The starting design was an 81-residue minibinder that lay with its third helix against a largely helical face of the target, a DUF6869 domain-containing protein from Pseudomonadota. All structures and binding changes described here were computed, not measured in the laboratory.

Target sequence: MTEQDFHAWATAYIEAQSQADHINEKHPMWWPIGKFFDLQREHPEDCWRAILAVLDLQPSEKVLGMLAAGPLEDLIEDHGEQFIERIEIEARRRSDFRSLLRGVWKSSTLEIWARVERACEAAT

Starting binder sequence: DLLAEAERKLRVPLTPEMRAFFESLAESDSSGEYAYTRLAAFLRANVPGVEISSRQKREFREAGGVIDEEVVVAFLERLAA

Predicted structure:
């Protein structure tokens, strides 16, 4: 996928999660939400890039809540060992990423989760 | 009324906003994975102190492709236990 592809995915994700009425799997705007579910198991690198692309667009608190509880939490749950170092780096670099990460519920292994918690508390 | 029963067991009254959310979730034709995402985001924002285990998360998601009021109430009862 290209940078343009990730930008298009992120833009559509924000629009879908911003709908006043809740959408489901049959809605024409479902595809950016479903894409995270479709790629999560076998293409976590694309999911990681898409999460950052969504965050870069500075979405609302509602959208950030959905991004944290869904795609980011799933990535930590299923692929925590692969991404924990990058999570620590991004949390140190970016206050918006730290805020997003605080929206994730306890998941993964005890070791990975302890590192996530410390990353959320990273100081200036 | 299953929501009223859950309210009694949780010992926290459901606001009109919480009731509308759970009714919307129960009526949705969403997969368990997406219904979980909606529930988690809502509870984190509106019910301070709620935590779940990976087992509880898995059980809720595996409750089926259609989430009804009864499934949501049962999940909330597990959180209160």

Near one end of that helix, binder Tyr34 hydrogen-bonded to target Gln17 and nestled among His22, Trp30, Ile33, Phe37 and Met66. Toward the other, binder Ala40, Leu43 and Arg44 joined loop residues Val50 and Ile52 around target Trp105. From the binder's fourth helix, Lys57 formed salt bridges with target Glu73 and Asp74, and Arg61 with Asp74. Each variant was made from the best design up to that point, called the parent.

The Y36F variant was expected to bind more weakly than the parent. In the binder's third helix, Tyr36 had touched and hydrogen-bonded to target Glu73, whereas phenylalanine, lacking the hydroxyl, made no lasting contact. Binder Arg38 also lost hold of target His22, so either loss may have contributed. The substitution was dropped.

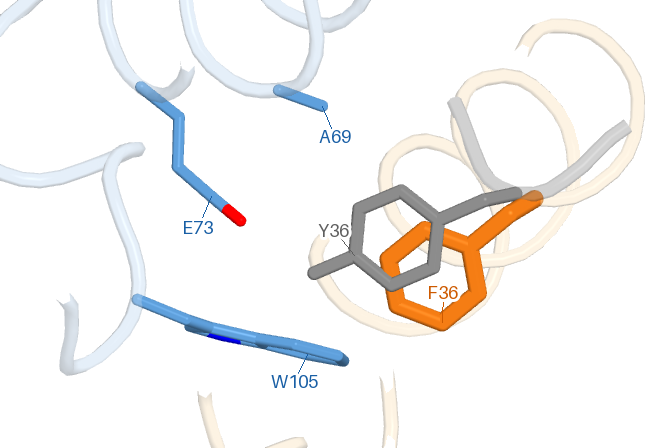
Y36F is shown near target Ala69, Glu73 and Trp105, with the old side chain gray, the new one orange and target residues blue. In every panel, a dashed line is a polar contact in that particular model; the text follows the consensus of the predictions, so the two can differ.

For Y36F with R38K, the predicted binding outlook was neutral. Binder Phe36 again lacked a steady partner. Lysine at 38 kept the arginine's contact with target Met66 but traded His22 for hydrogen bonds to the backbone of Ala20 and Ile23, while the backbone of binder Ser28 bonded to target Asn24. These bonds may have offset the cost of Y36F, but the parent stayed.

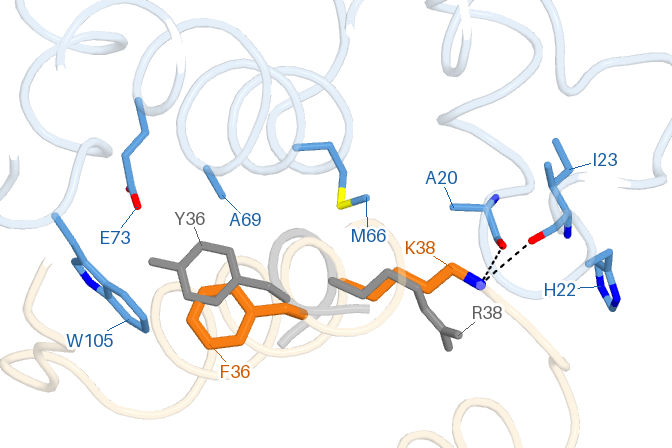
R38K and Y36F are shown with target Ala20, His22, Ile23, Met66 and Glu73.

The substitution set Y34R and K57Q fell far below the parent in predicted binding. The variant could not be placed reliably on the target and was discarded. It put a charge where binder Tyr34 had met mostly hydrophobic residues and removed the charge that paired with target Glu73 and Asp74; either could have been responsible.

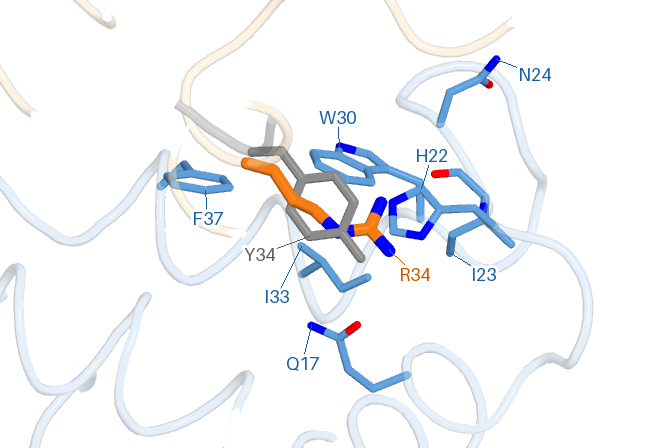
Y34R is laid onto the parent's pose near target Gln17, Trp30, Ile33 and Phe37.

The prediction for A45Q with E69R was stronger binding. Binder Ala45, in the third helix, had made no steady contact, but the longer glutamine hydrogen-bonded to the backbone of target Glu61. Position 69, in the binder's fifth helix, engaged the target in neither form. The new bond was a possible explanation, although the two effects were not separated. This variant became the parent.

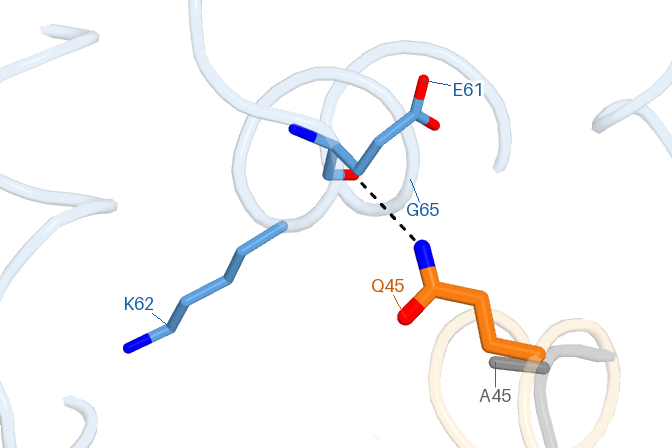
A45Q is shown beside target Glu61, Lys62 and Gly65.

Built from this new parent, the variant with R38K and A40K was modelled as a far weaker binder, had no dependable placement and was set aside. Binder Arg38 had rested on target His22 and Met66, and Ala40 on Trp105. Since R38K had been tolerated earlier, suspicion fell on the long, charged lysine replacing a methyl group beside the tryptophan.

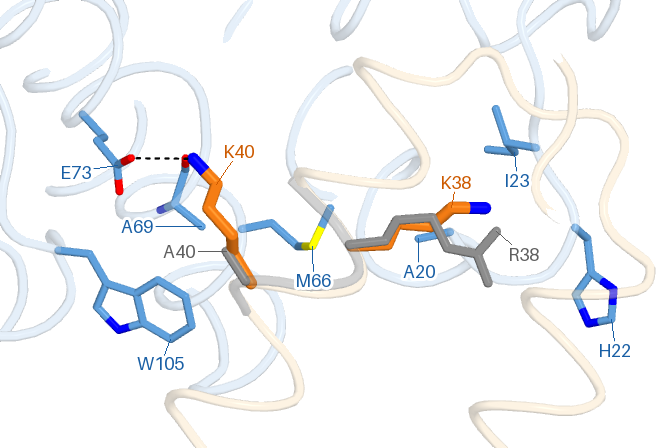
A40K and R38K are shown with target His22, Met66, Ala69 and Trp105.

A40V with V50T amounted to a large downgrade in predicted binding and was rejected. Binder Ala40 had lain against target Trp105, which Val50 only grazed, and no trustworthy complex emerged for the variant. Branched valine may have crowded the ring or suited the helix poorly, while threonine added polarity nearby.

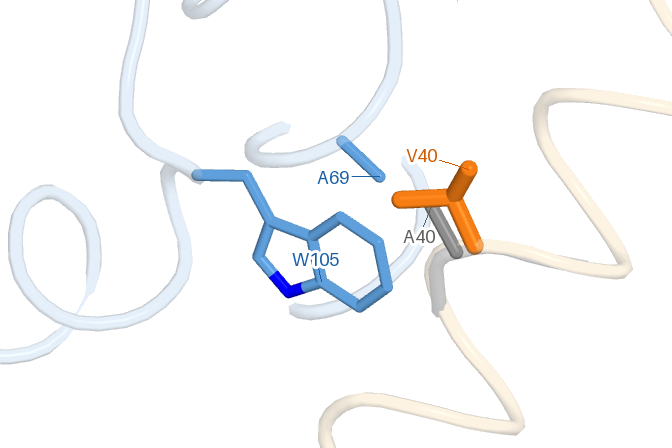
A40V is shown beside target Ala69 and Trp105.

The variant carrying Y34T and K57Y was expected to bind far more weakly than the parent. Its position on the target was uncertain, and it was not kept. Threonine was probably too small to fill the space of binder Tyr34, and tyrosine at 57 could not reproduce the salt bridge to target Glu73.

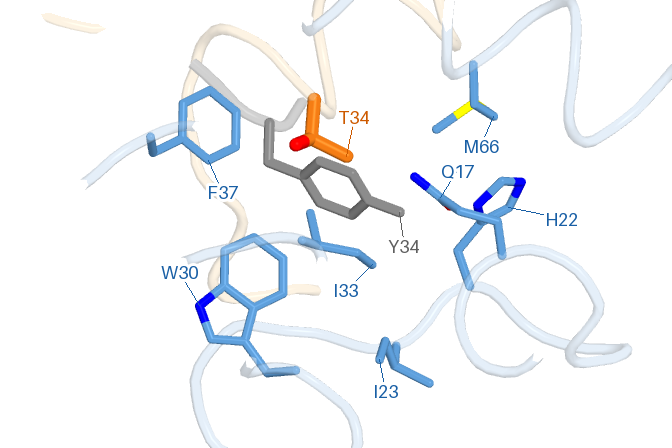
Y34T is laid onto the parent's pose near target Gln17, Trp30, Phe37 and Met66.

For I52N, the computed binding outlook was negative. The binder loop still touched target Trp105, but a polar amide presumably suited the ring less well than isoleucine's hydrocarbon. Binder Glu33 also approached the like-charged target Asp74, and binder Tyr36 lost its bond to target Glu73. New hydrogen bonds to the target backbone at Ala69 and Lys106 evidently did not compensate, and isoleucine was retained.

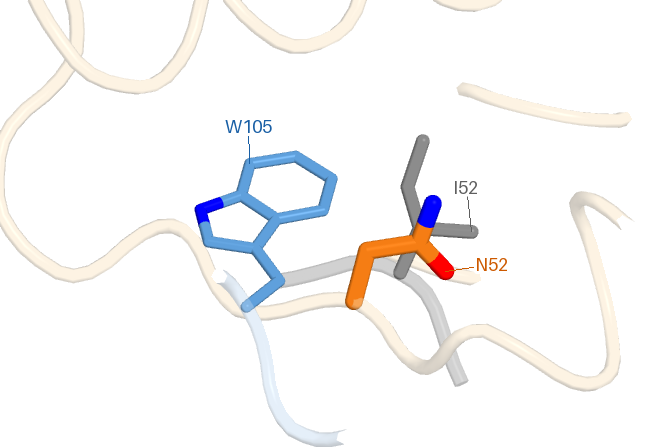
I52N is shown against target Trp105.

The single substitution R44K outperformed the parent in predicted binding. Binder Arg44 had hydrogen-bonded to the backbone of target Arg102; lysine gave up that bond and lay against Gly103 as well as Trp105. The backbone of binder Ala40 gained a hydrogen bond to target Trp105, suggesting that the slimmer lysine allowed a better fit around the ring. Binder Thr37 lost contact with target Ala69 and Tyr36 its bond to target Glu73, so neither interaction appeared essential. R44K was carried forward.

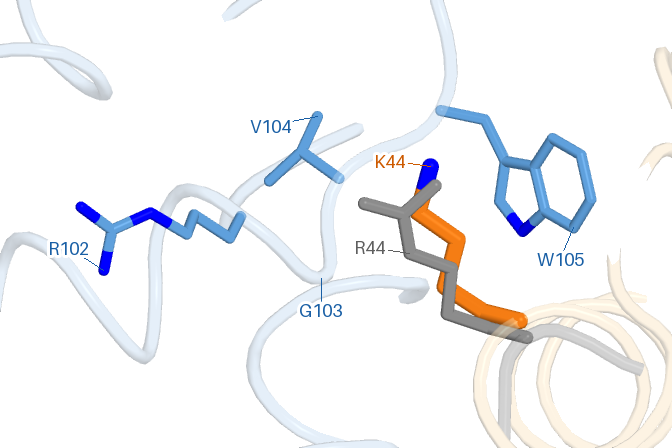
R44K is shown with target Arg102, Gly103, Val104 and Trp105.

Y34A with R61P was predicted to weaken binding greatly and was dropped. Of the tyrosine's target partners, alanine kept only Trp30. Proline removed the salt bridge from binder position 61 to target Asp74 and may have strained the fourth helix. Binder Lys57 picked up that aspartate, but Ala40 no longer rested on target Trp105.

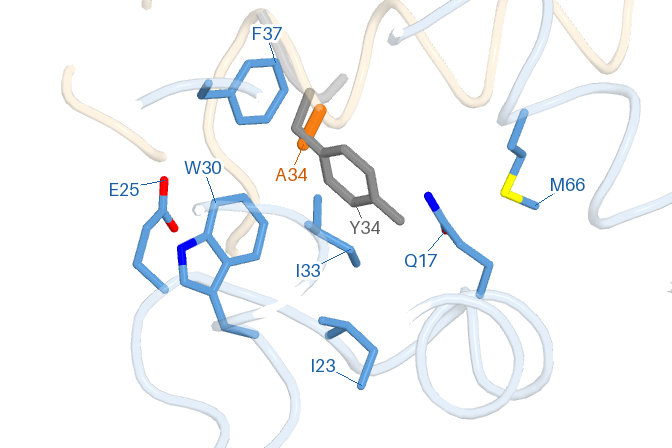
Y34A is shown with target Gln17, Trp30, Ile33, Phe37 and Met66.

The variant built with E33K and Q45T was modelled as the stronger binder. Binder residue 33, early in the third helix, touched target Phe37 both before and after, while threonine at 45 lost the glutamine's bond to target Glu61. These contacts did not explain the gain, though a positive charge may have suited the acidic target. Both substitutions entered the parent.

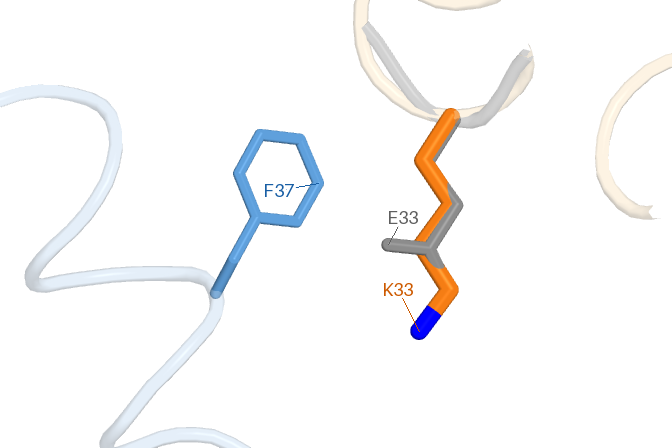
E33K is shown beside target Phe37.

A40M with I52L represented a large downgrade in computed binding and was rejected. Both binder positions kept their contacts with target Trp105. Farther away, binder Ser28 and Arg38 lost hydrogen bonds to target Asn24 and His22, while Lys57 gained one to the backbone of target Lys106. Altered bulk around the tryptophan may have shifted the whole binder.

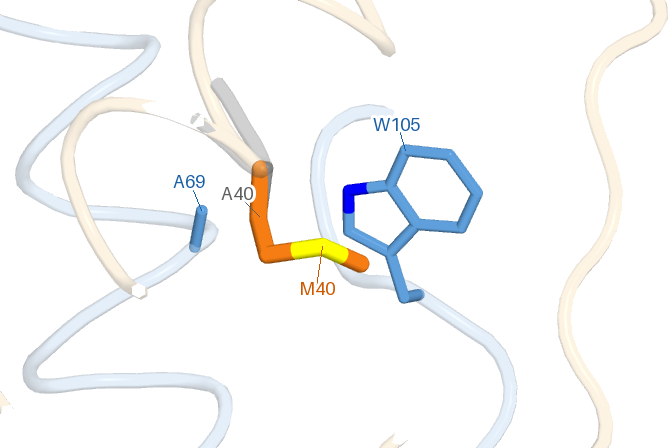
A40M is shown beside target Ala69 and Trp105.

With S30Q and Q56H, the binder was expected to hold the target far more weakly. Binder Ser30, in a loop, had only brushed the target, whereas glutamine lay on target Asn24 and bonded to the backbone of Ala20 and Ile23. Position 56, in the binder's fourth helix, remained without a partner. Salt bridges formed to target Asp21 and Asp74, but binder Tyr34 left target Phe37 and Arg38 lost its bond to target His22. The new polar contacts may have displaced more useful ones, and the parent was kept.

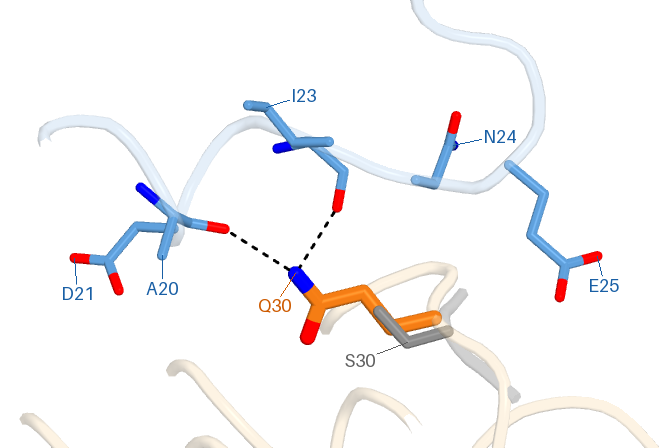
S30Q is shown with target Ala20, Asp21, Ile23, Asn24 and Glu25.

For Y34M with R38D, the predicted outlook was strongly negative. No reliable binding mode was found, and the pair was discarded. Methionine lacked the ring and hydroxyl of binder Tyr34, and aspartate put a short, acidic side chain where arginine had reached target His22 and Met66. Their separate costs were unknown.

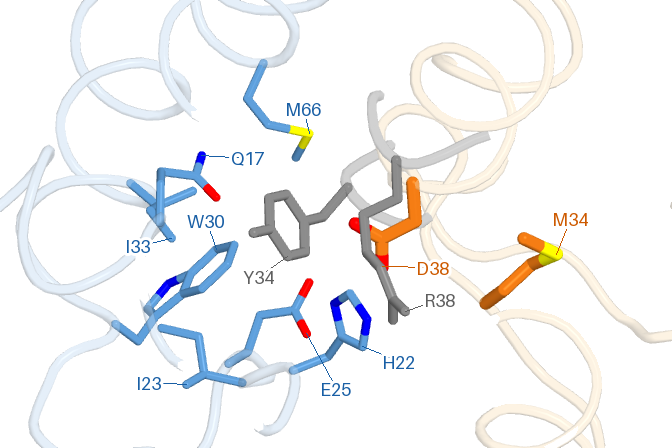
Y34M and R38D are laid onto the parent's pose near target Gln17, His22, Trp30 and Met66.

The reversion K33E underperformed the parent in predicted binding. Contact with target Phe37 persisted, so packing offered no explanation. This variant isolated a benefit of binder Lys33, which was retained, and fitted the inference that the acidic target preferred a positive charge there to a negative one.

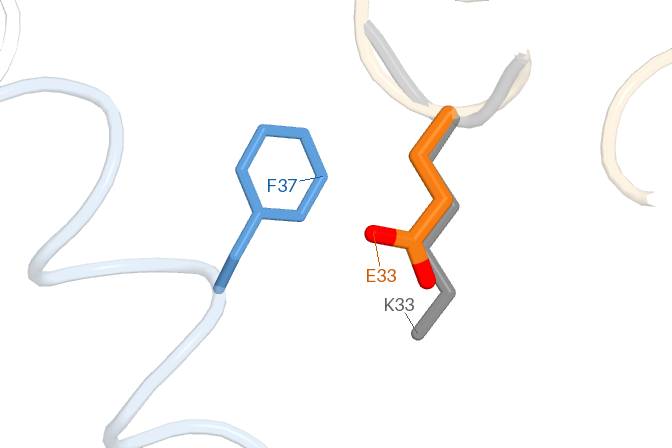
K33E is shown beside target Phe37.

The prediction for S30V with R38L was much weaker binding. Valine settled on target Asn24, and leucine still touched target His22 and Met66 but could not supply the arginine's hydrogen bond. The binder backbone also lost its bonds to target Asn24 and Trp105. These losses apparently outweighed new contacts from binder Tyr36 to target Glu73 and Trp105, and neither substitution was kept.

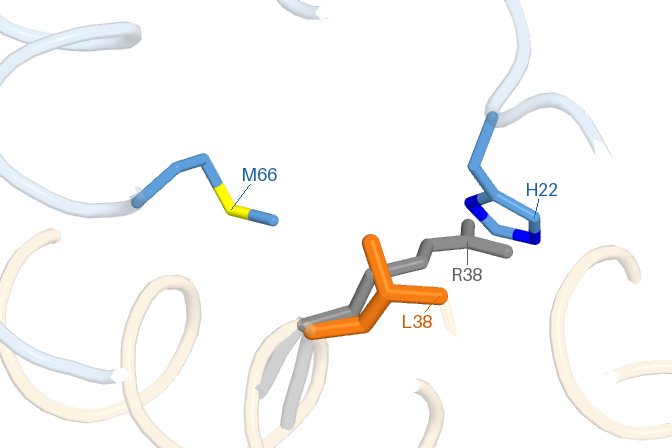
R38L is shown with target His22 and Met66.

The S24L variant was modelled as a weaker binder than its parent. Ser24, in the binder's second helix, had just skimmed target His22, whereas leucine rested on Asp21. Binder Arg38 left target His22 for a salt bridge with Asp21, which seemed a poor exchange. Serine was retained.

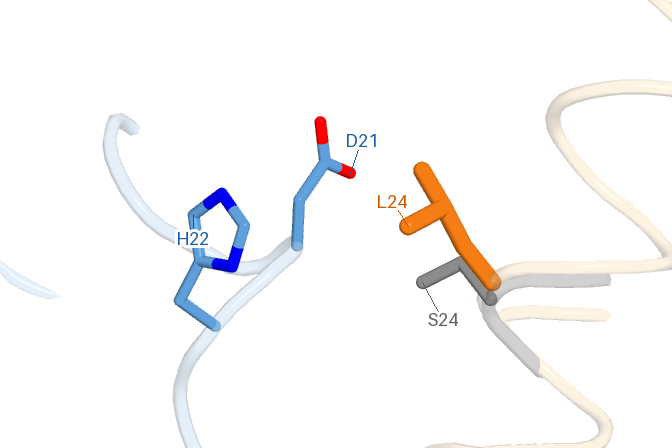
S24L is shown beside target Asp21 and His22.

R55E with E62D came out as a large downgrade in predicted binding and was rejected. Neither position, both in the binder's fourth helix, held a steady target contact before or after. Binder Val50 slipped off target Trp105, but that hardly explained the size of the effect. Added negative charge or a less stable helix might have contributed.

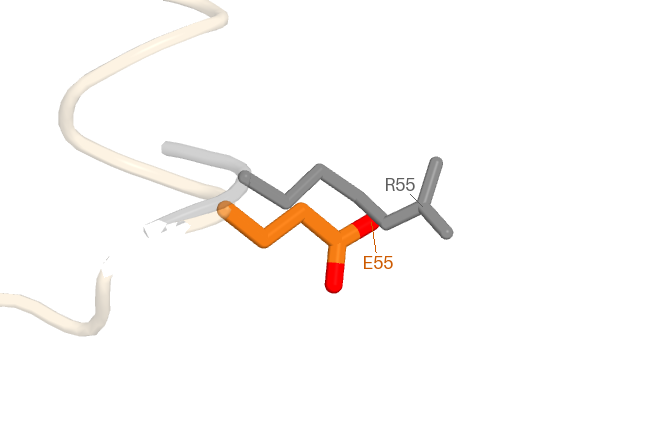
R55E is shown with no target residue close enough to be drawn.

The variant with S28N and A40R was expected to bind far more weakly than the parent. In the binder loop, Asn28 added a bond to the backbone of target Ile23. Binder Arg40 touched target Ala69 and Trp105, paired with Glu73 and bonded to the backbone of Gly103. However, its own backbone bond to Trp105 disappeared, and binder Lys44 and Arg38 left target Gly103 and His22, respectively. The bulky arginine may have disturbed the fit despite its extra contacts, and the parent stood.

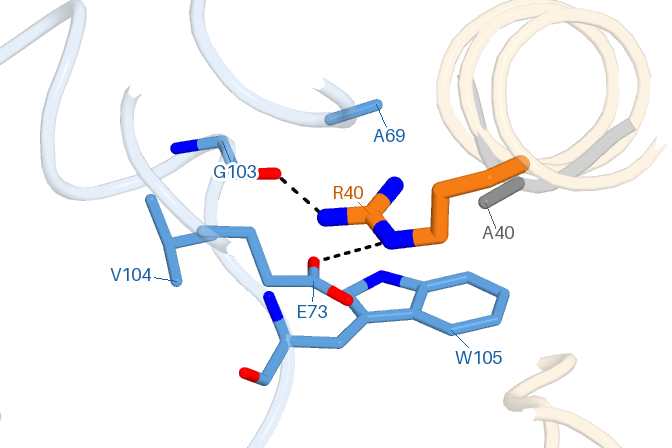
A40R is shown with target Ala69, Glu73, Gly103 and Trp105.

The best design overall carried E33K, R44K, A45T and E69R relative to the start. It was predicted to bind far better than the starting design, and its interface was modelled with confidence.

Final binder sequence: DLLAEAERKLRVPLTPEMRAFFESLAESDSSGKYAYTRLAAFLKTNVPGVEISSRQKREFREAGGVIDREVVVAFLERLAA

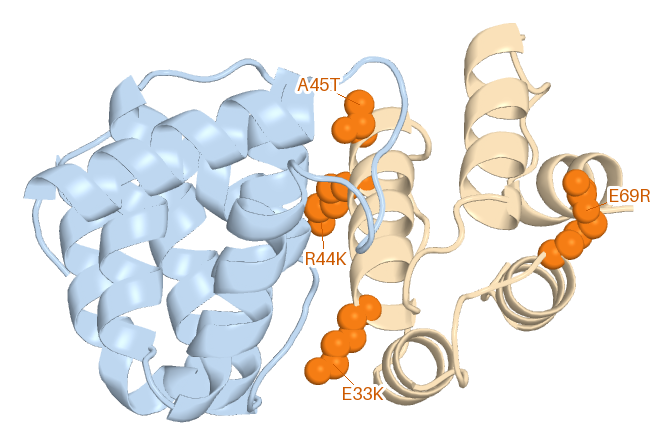
The final complex is shown with the target pale blue, the binder pale orange and side chains that differ from the start as orange spheres.

Taken together, the predictions favored a binder helix anchored at two sites. At one, binder Tyr34 offered a ring to target Trp30, Ile33, Phe37 and Met66 and a hydrogen bond to Gln17, while binder Thr37, Arg38 and Ala41 covered Met66. Binder position 38 appeared to suit a long, basic hydrogen-bond donor. At the other site, target Trp105 was best surrounded by the binder's small Ala40, hydrophobic Leu43, Val50 and Ile52, and lysine rather than arginine at 44. Around these anchors, the predictions favored binder Lys33 over glutamate and Tyr36 over phenylalanine, with Lys57 and Arg61 facing target Glu73 and Asp74.

The predictions disfavored polarity at binder position 52 and added negative charge. Every variant that replaced binder Tyr34 or enlarged Ala40 also fared much worse, although each carried a second substitution. Extra hydrogen bonds and salt bridges brought no predicted advantage when they came at the expense of the fit at either anchor.